Q: The target is a DUF4375 domain-containing protein from Deinococci: MPIRDELIERTMQQLAALMAKILQARSSTVEMARFDVAAAESQLDDLYLANLGTSRSLVRRLGLEDLIGVIGTAGHVDGERAYVFGALLSTEAEVAIAGGADAEDPEVLALRNSALAMFLEAGAERLGEADLDERVQALLAAVHEDAWPLSTYERRFRYEFAGRRYSRAEDALFDWLDNSTGFEQRLEVAATADAFYTALEELKDKELTEGGFERDEIAEGRADFAERVGG

The starting minibinder is: MSESELREKAYREYERKLKKIIKKALREFVEKYFKKYFKTEDEEEKKEIKEQYQEEVKVLEKELEEWKEEELEKFR

Predicted complex (target, then binder):
């Protein structure tokens, strides 16, 4: 067994135990008073160091694209590292809330947005973790759409496309377009959409149907997208 | 939930509403220029359209941000 798999397994077990303590703290005033935020933060710092070679304080100062750089090697994102990083970030948000932070606090939102990005990147790398989509959906629900960075829409598209959920990938493209308010952003979405519909044209009918698409919907979708881009 | 927490929640909710209005305005603004951009095949005209957008959107963004701050001051 690779040493890395043991580290990831132990990390996920520790995060699950920490989440159980947070849930228990929600159950009563006595348990809430027993939750040791400082101990939880120290544990998270140890896990960031062990899994990612970085400190918790550095993680919190980095922007999302710099955080992606932490988990990447030679331009390739490691799906397992992204998944672990997402779990660490999402747990840290829950620890902060358990310690009294508002769910709308900018720092909590930043942690949750970064966690969501990591899970979406893990899925774009086709990580086969059984609870991945559940974690993605929970974070999409936890962060109001108005607080999403534009990059979340692009990552949703890649996530769904990598999962061969082509109908959902098309929905993500339209959402991404609707939230692209800049000229260069809209050029990027338009080019991505063209590549998407071209890729669908090359699929077999069975592959399309399994992804929620009919072949005649490709031309319809392309035309609808082009109209929404420019009229 | 305390009075202070309710007031803070209402403030953030209003701020989110104002940001939605700004986002919609910026989207409508870029769509106007994007229609013109794709209508022409003349590369010099495309360049002029993009440059005009870049000049005007800076002004619009500033005006929208100032409007937002004025509205948030009223909420105090």
């Amino acid at each position: 067994m690779p040493i890395r798999d043991e580290l990831i397994e132990r990390t996920m077990q520790q995060l699950a135990a920490l989440m159980a303590k947070i849930l228990q703290a929600r159950s009563s005033t006595v348990e809430m008073a027993r939750f040791d935020v400082a101990a939880a933060e120290s544990q998270l710092d140890d896990l960031y160091l062990a899994n990612l070679g970085t400190s918790r304080s550095l993680v919190r100062r980095l922007g999302l694209e710099d955080l992606i750089g932490v988990i990447g090697t030679a331009g390739h994102v490691d799906g397992e590292r992204a998944y672990v990083f997402g779990a660490l970030l999402s747990t840290e948000a829950e620890v902060a809330i358990a310690g009294g932070a508002d769910a709308e606090d900018p720092e909590v939102l930043a942690l949750r947005n970064s966690a969501l990005a990591m899970f979406l990147e893990a899925g774009a790398e086709r990580l086969g973790e059984a609870d991945l989509d559940e974690r993605v959906q929970a974070l999409l629900a936890a962060v109001h759409e108005d607080a999403w960075p534009l990059s979340t829409y692009e990552r949703r598209f890649r996530y769904e496309f990598a999962g061969r959920r082509y109908s959902r990938a098309e929905d993500a493209l339209f959402d991404w377009l609707d939230n692209s308010t800049g000229f260069e952003q809209r050029l990027e979405v338009a080019a991505t959409a063209d590549a998407f519909y071209t890729a669908l044209e090359e699929l077999k009918d069975k592959e399309l149907t399994e992804g929620g698409f009919e072949r005649d919907e490709i031309a319809e979708g392309r035309a609808d997208f082009a109209e929404r881009v420019g009229g | 939930m305390s009075e202070s927490e309710l007031r803070e929640k209402a403030y953030r909710e209003y701020e989110r509403k104002l940001k939605k209005i700004i986002k919609k305005a910026l989207r409508e603004f870029v769509e106007k220029y994007f229609k013109k951009y794709f209508k022409t095949e003349d590369e010099e005209e495309k360049k002029e359209i993009k440059e005009q957008y870049q000049e005007e959107v800076k002004v619009l963004e500033k005006e929208l941000e100032e409007w937002k701050e004025e509205e948030l001051e009223k909420f105090r």

Where do they meet?

A: Binder helices 1 and 2 gather around the target's F183. Helix 1 also runs past the target's T181, R186 and L187, and reaches an acidic loop carrying D102 and E104. These complexes are models, and every binding outcome is predicted from them rather than measured. Mutations are in the binder, and each mutant is compared with the template, the best design so far.

Q: Take K23→E with E31→M. K23 hydrogen-bonds to the target's N179, and E31 forms a salt bridge with its R186.

A: This is expected to hurt badly, and no reliable binding mode emerges. Methionine cannot pair with arginine, and glutamate cannot donate lysine's hydrogen bond, so either could be responsible.

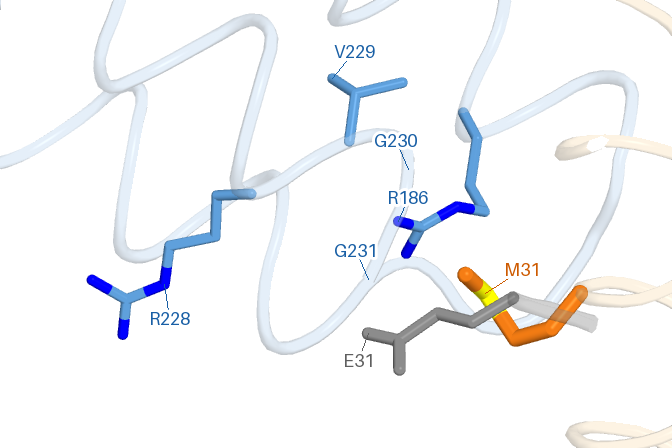
E31→M near the target's R186 and R228, with the old side chain gray, the new one orange and target residues blue. In every panel, a dashed line is a polar contact in that particular model; the text goes by what most predictions agree on, which may be fewer bonds.

Q: What about K17→E with Y53→F? K17 has no lasting target contact, while Y53 rests on the target's F183 and hydrogen-bonds to its T181 backbone.

A: The mutant outperforms in silico and becomes the template. E17 stays clear of the target, and F53 keeps the ring contact without the hydrogen bond. Binder K23 and E31 lose some packing. The hydroxyl seems dispensable, but the contacts don't explain the gain.

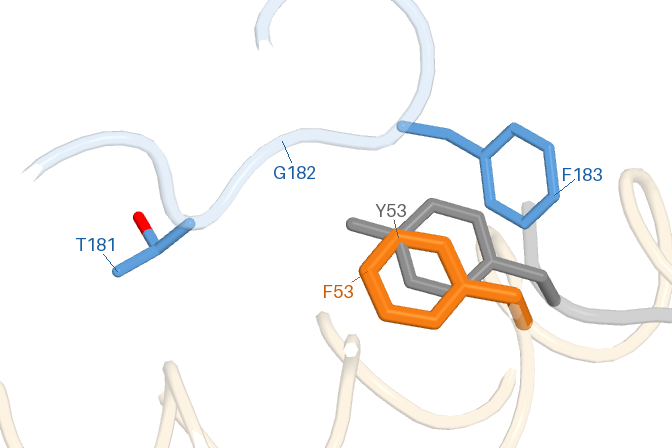
Y53→F beside the target's T181, G182 and F183.

Q: And F53→M, replacing that ring against the target's F183?

A: It underperforms severely in silico, with no dependable placement on the target. A flexible methionine probably cannot replace a flat aromatic face.

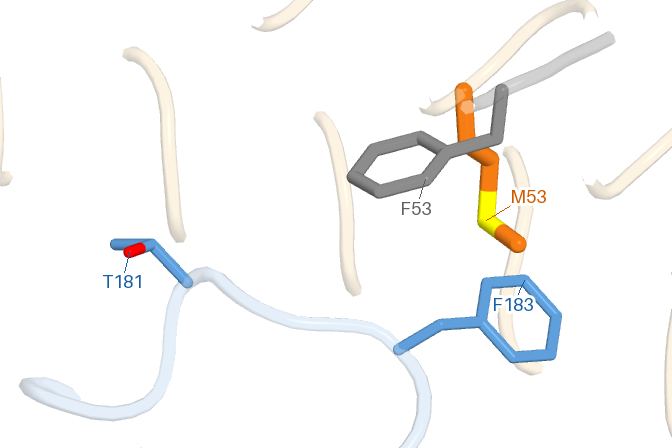
F53→M, laid onto the template's pose, near the target's T181 and F183.

Q: Binder F34 lies against the target's F183, R186, L187 and V229. What does F34→L do?

A: It is expected to help, and is carried forward. Leucine gives up V229 but holds the rest. Binder K23 and E31 recover their packing, and R12 gains a salt bridge to the target's E104. The smaller side chain may let helix 1 settle better.

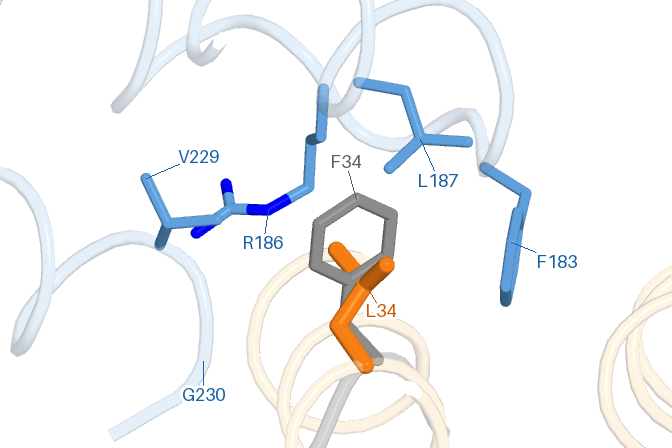
F34→L among the target's F183, R186, L187 and V229.

Q: How about L26→V with F38→M? L26 touches the target's T181, and F38 covers its L187 and V229.

A: The pair is expected to hurt greatly. V26 still meets T181, but M38 only grazes V229, and binder Y37 loses the target's L187. Uncovering that hydrophobic patch is a plausible cause, though V26 may contribute.

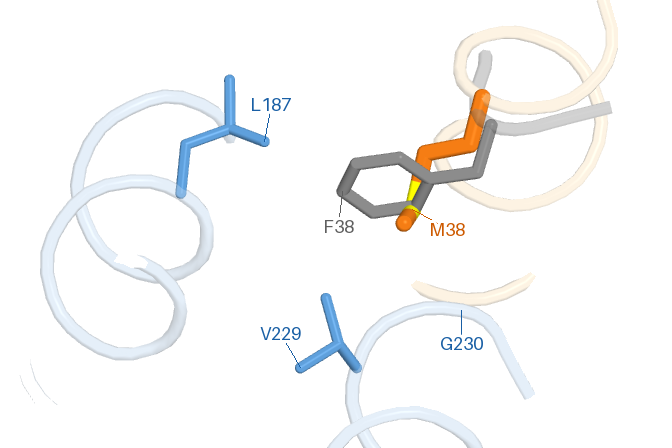
F38→M near the target's L187 and V229.

Q: And E56→D, at a helix 2 position with no persistent target contact?

A: It performs about equally in silico, so the template stays. D56 is also clear of the target and keeps the charge. Binder K35 adds a backbone hydrogen bond to the target's G230, without evident benefit.

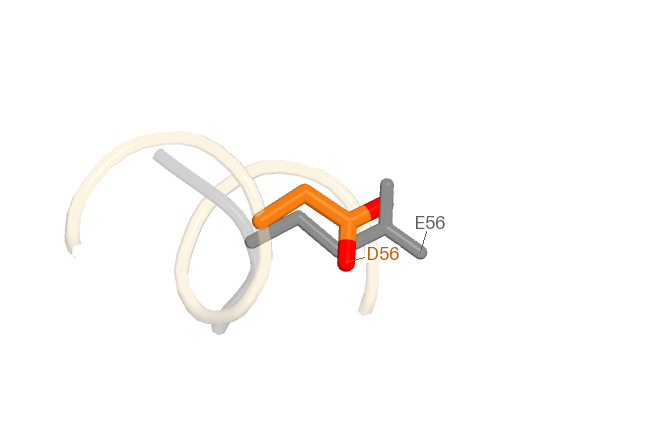
E56→D, with no target residue close enough to draw.

Q: Consider F53→W with E65→M. F53 leans on the target's F183, and E65 is off the interface.

A: This mutant outperforms in silico and takes over as template. W53 reaches the target's G182 as well as F183, while M65 makes no regular contact. The broader ring is the likelier cause, though the mutations aren't separated.

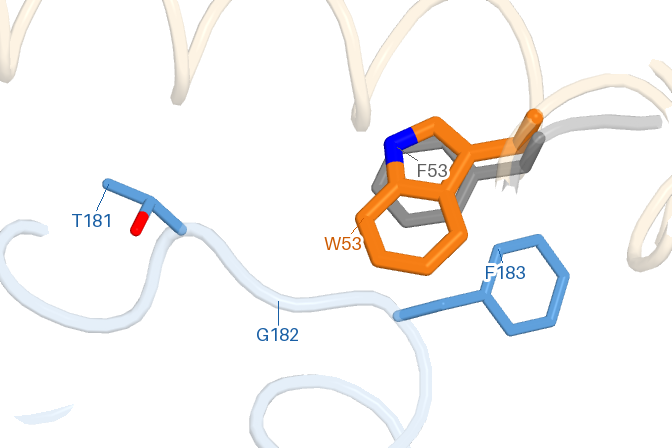
F53→W beside the target's G182 and F183.

Q: What of E31→Q with Y37→V? E31 pairs with the target's R186, and Y37 spans its F183 and L187.

A: They are expected to hurt badly, leaving the binder's position uncertain. Glutamine lacks the charge for a salt bridge, and valine lacks tyrosine's reach. Either loss could matter.

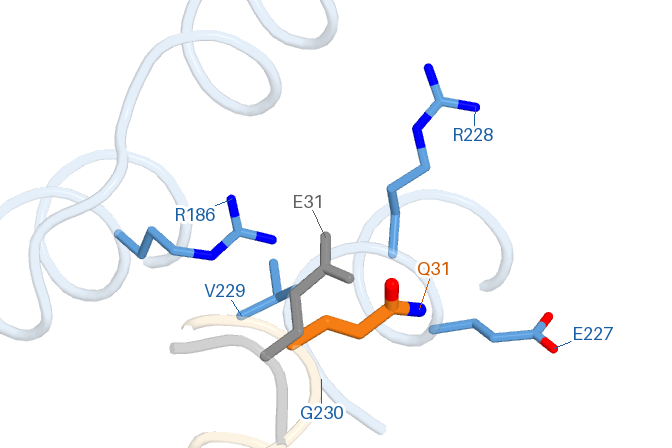
E31→Q, laid onto the template's pose, near the target's R186 and R228.

Q: And Y37→K alone, at that same contact with F183 and L187?

A: In silico it underperforms by a wide margin, with no convincing complex. Like valine, lysine offers no ring, and it brings charge to a nonpolar patch. This suggests the aromatic cover matters in itself.

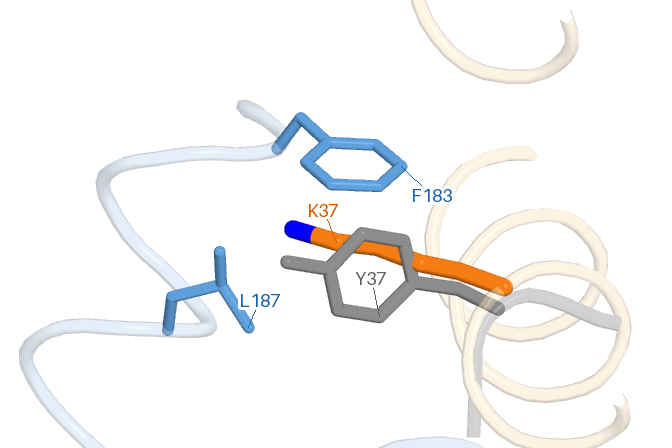
Y37→K, laid onto the template's pose, by the target's F183 and L187.

Q: Take Y33→F with K50→M. Y33 brushes the target's F183, while K50 lies along it and forms a salt bridge with E184.

A: The mutant plainly underperforms in silico. Both new side chains rest on F183, but the bridge is gone. Closer packing at 33 apparently doesn't make up for it, though that mutation could carry its own cost.

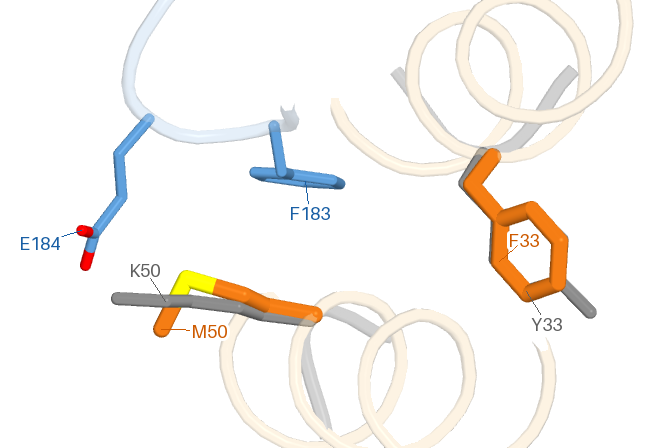
K50→M and Y33→F near the target's F183 and E184.

Q: What about R12→K with V30→E? R12 pairs with the target's D102 and touches E104, and V30 nestles among its T181, F183 and R186.

A: These are expected to hurt heavily, and no trustworthy pose results. Lysine keeps the charge at 12, so suspicion falls more on burying glutamate where a nonpolar valine fits.

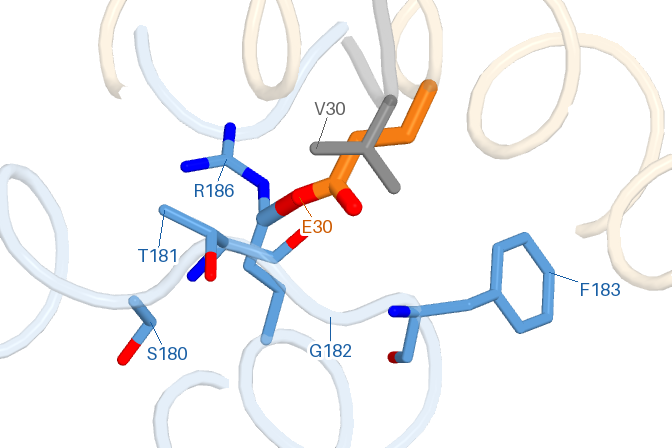
V30→E among the target's T181, F183 and R186.

Q: And R16→E with E31→D? R16 forms salt bridges with the target's E104 and D146 and touches H144, while E31 pairs with R186.

A: The mutant underperforms sharply in silico. D31 keeps its bridge, but E16 puts negative charge beside D146, the likelier problem. Elsewhere, binder R12 loses the target's D102, V30 loses T181, and R27 sits near the like-charged R186.

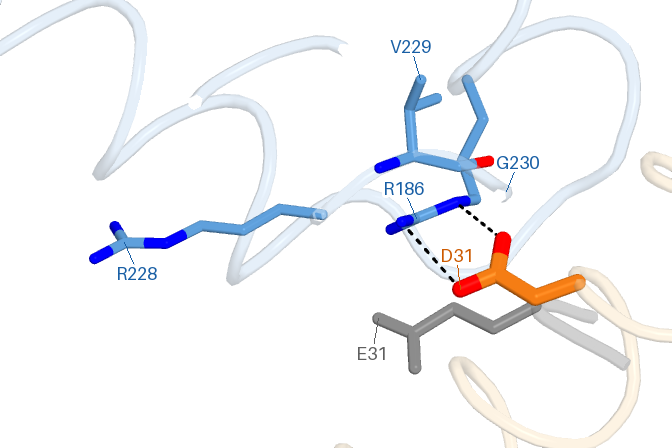
E31→D near the target's R186 and G230.

Q: How does K23→S with I49→D fare? K23 hydrogen-bonds to the target's N179, and I49 just skims its F183.

A: It is expected to hurt a great deal, with no credible docked arrangement. Serine may be too short to reach N179, and aspartate is a poor neighbor for a hydrophobic ring.

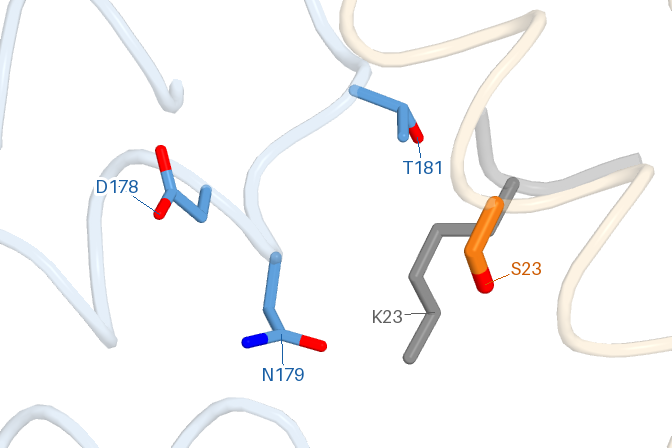
K23→S, laid onto the template's pose, near the target's N179 and T181.

Q: Then R12→F with V30→A, where R12 meets the target's D102 and E104, and V30 its T181, F183 and R186?

A: This clearly underperforms in silico. F12 drops its target contacts, and A30 only brushes its neighbors. Binder K20 gains a salt bridge to the target's D146, and K23 and Y33 add packing, but these apparently don't offset the lost bridge and looser fit.

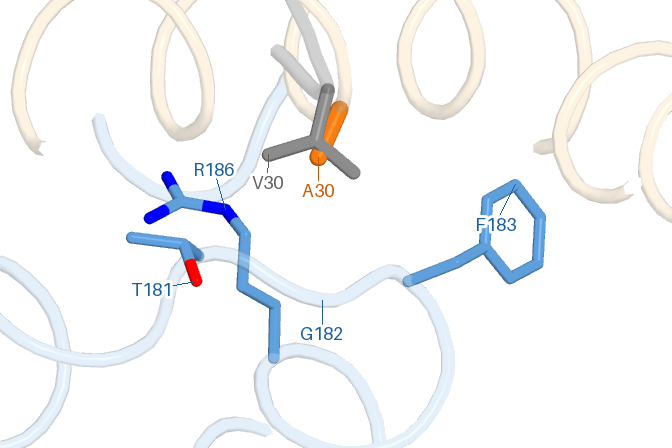
V30→A among the target's T181, G182, F183 and R186.

Q: What of K35→L with K50→R? K35 touches the target's G230 and makes a backbone hydrogen bond to it, while K50 meets F183 and E184.

A: The combination is expected to hurt badly, and the binding mode becomes uncertain. Arginine keeps the charge and leucine keeps the backbone, so the contacts offer no clear explanation.

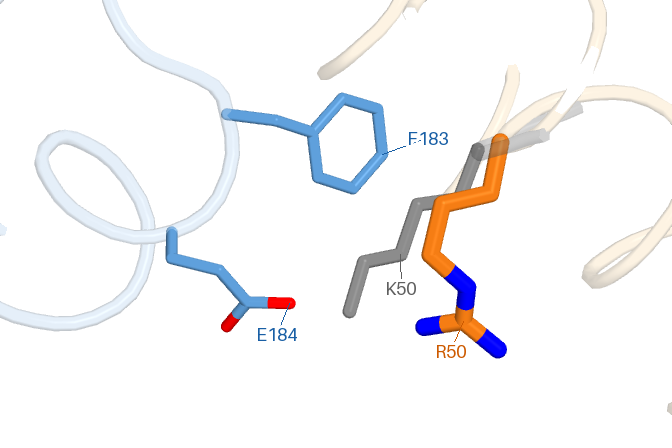
K50→R, laid onto the template's pose, by the target's F183 and E184.

Q: And S4→E, early in helix 1 and away from the target?

A: It is expected to make no real difference, and isn't kept. E4 stays off the interface too, probably facing solvent.

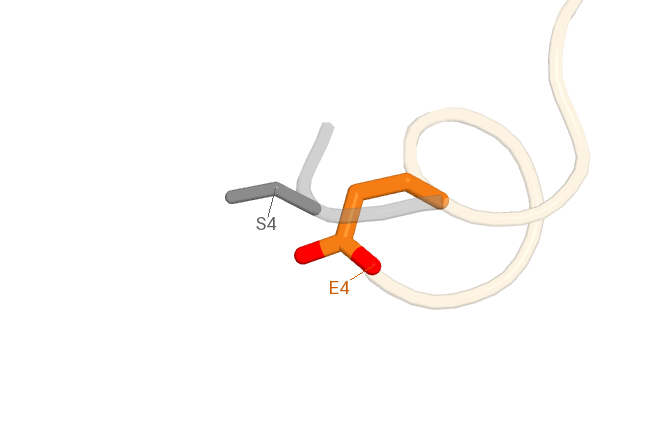
S4→E, with no target residue close enough to draw.

Q: How about K35→H with K50→I, again changing the contacts with the target's G230 and with its F183 and E184?

A: In silico the mutant underperforms drastically, without a reliable pose. Isoleucine cannot pair with E184, but this and the arginine mutant both lack K35, so the blame may lie at either position.

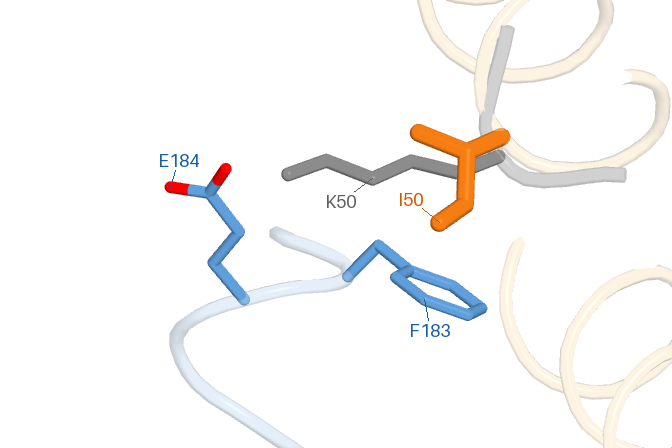
K50→I near the target's F183 and E184.

Q: Which design comes out best overall?

A: The one carrying K17→E, F34→L, Y53→W and E65→M. It far outperforms the start in silico, with a confidently predicted interface.

Its sequence is: MSESELREKAYREYERELKKIIKKALREFVEKYLKKYFKTEDEEEKKEIKEQWQEEVKVLEKELMEWKEEELEKFR

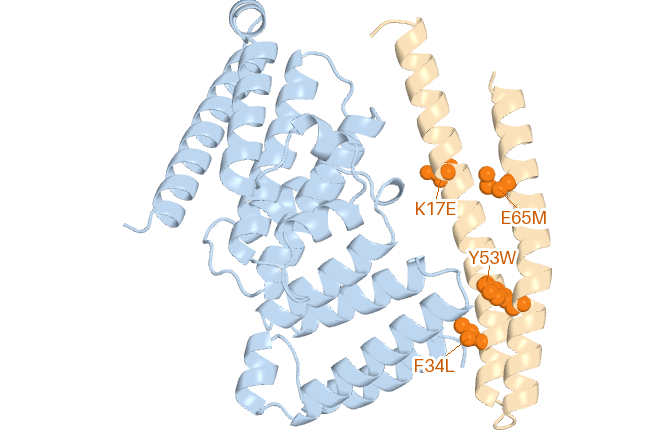
The final complex, with the target pale blue, the binder pale orange and side chains that differ from the start as orange spheres.

Q: So what does this target want from a binder?

A: The predictions favor hydrophobic cover around the target's F183 and L187: valine at binder position 30, leucine rather than phenylalanine at 34, and aromatic rings at 37, 38 and 53, with tryptophan in the best design at 53. L26 adds packing on the target's T181.

Around that core, they favor binder R12 and R16 facing the target's acidic D102, E104 and D146, E31 against R186, and K50 against E184. Binder K23, R27 and K35 supply hydrogen bonds to the target's N179, D178 and G230.

They disfavor methionine in place of the rings, charges on the hydrophobic patch, an acid facing the target's D146, and broken salt bridges. The evidence is firmest at 34, 37 and 53, where single mutations isolate the effect; the other interface preferences are inferred from paired mutations or contacts alone.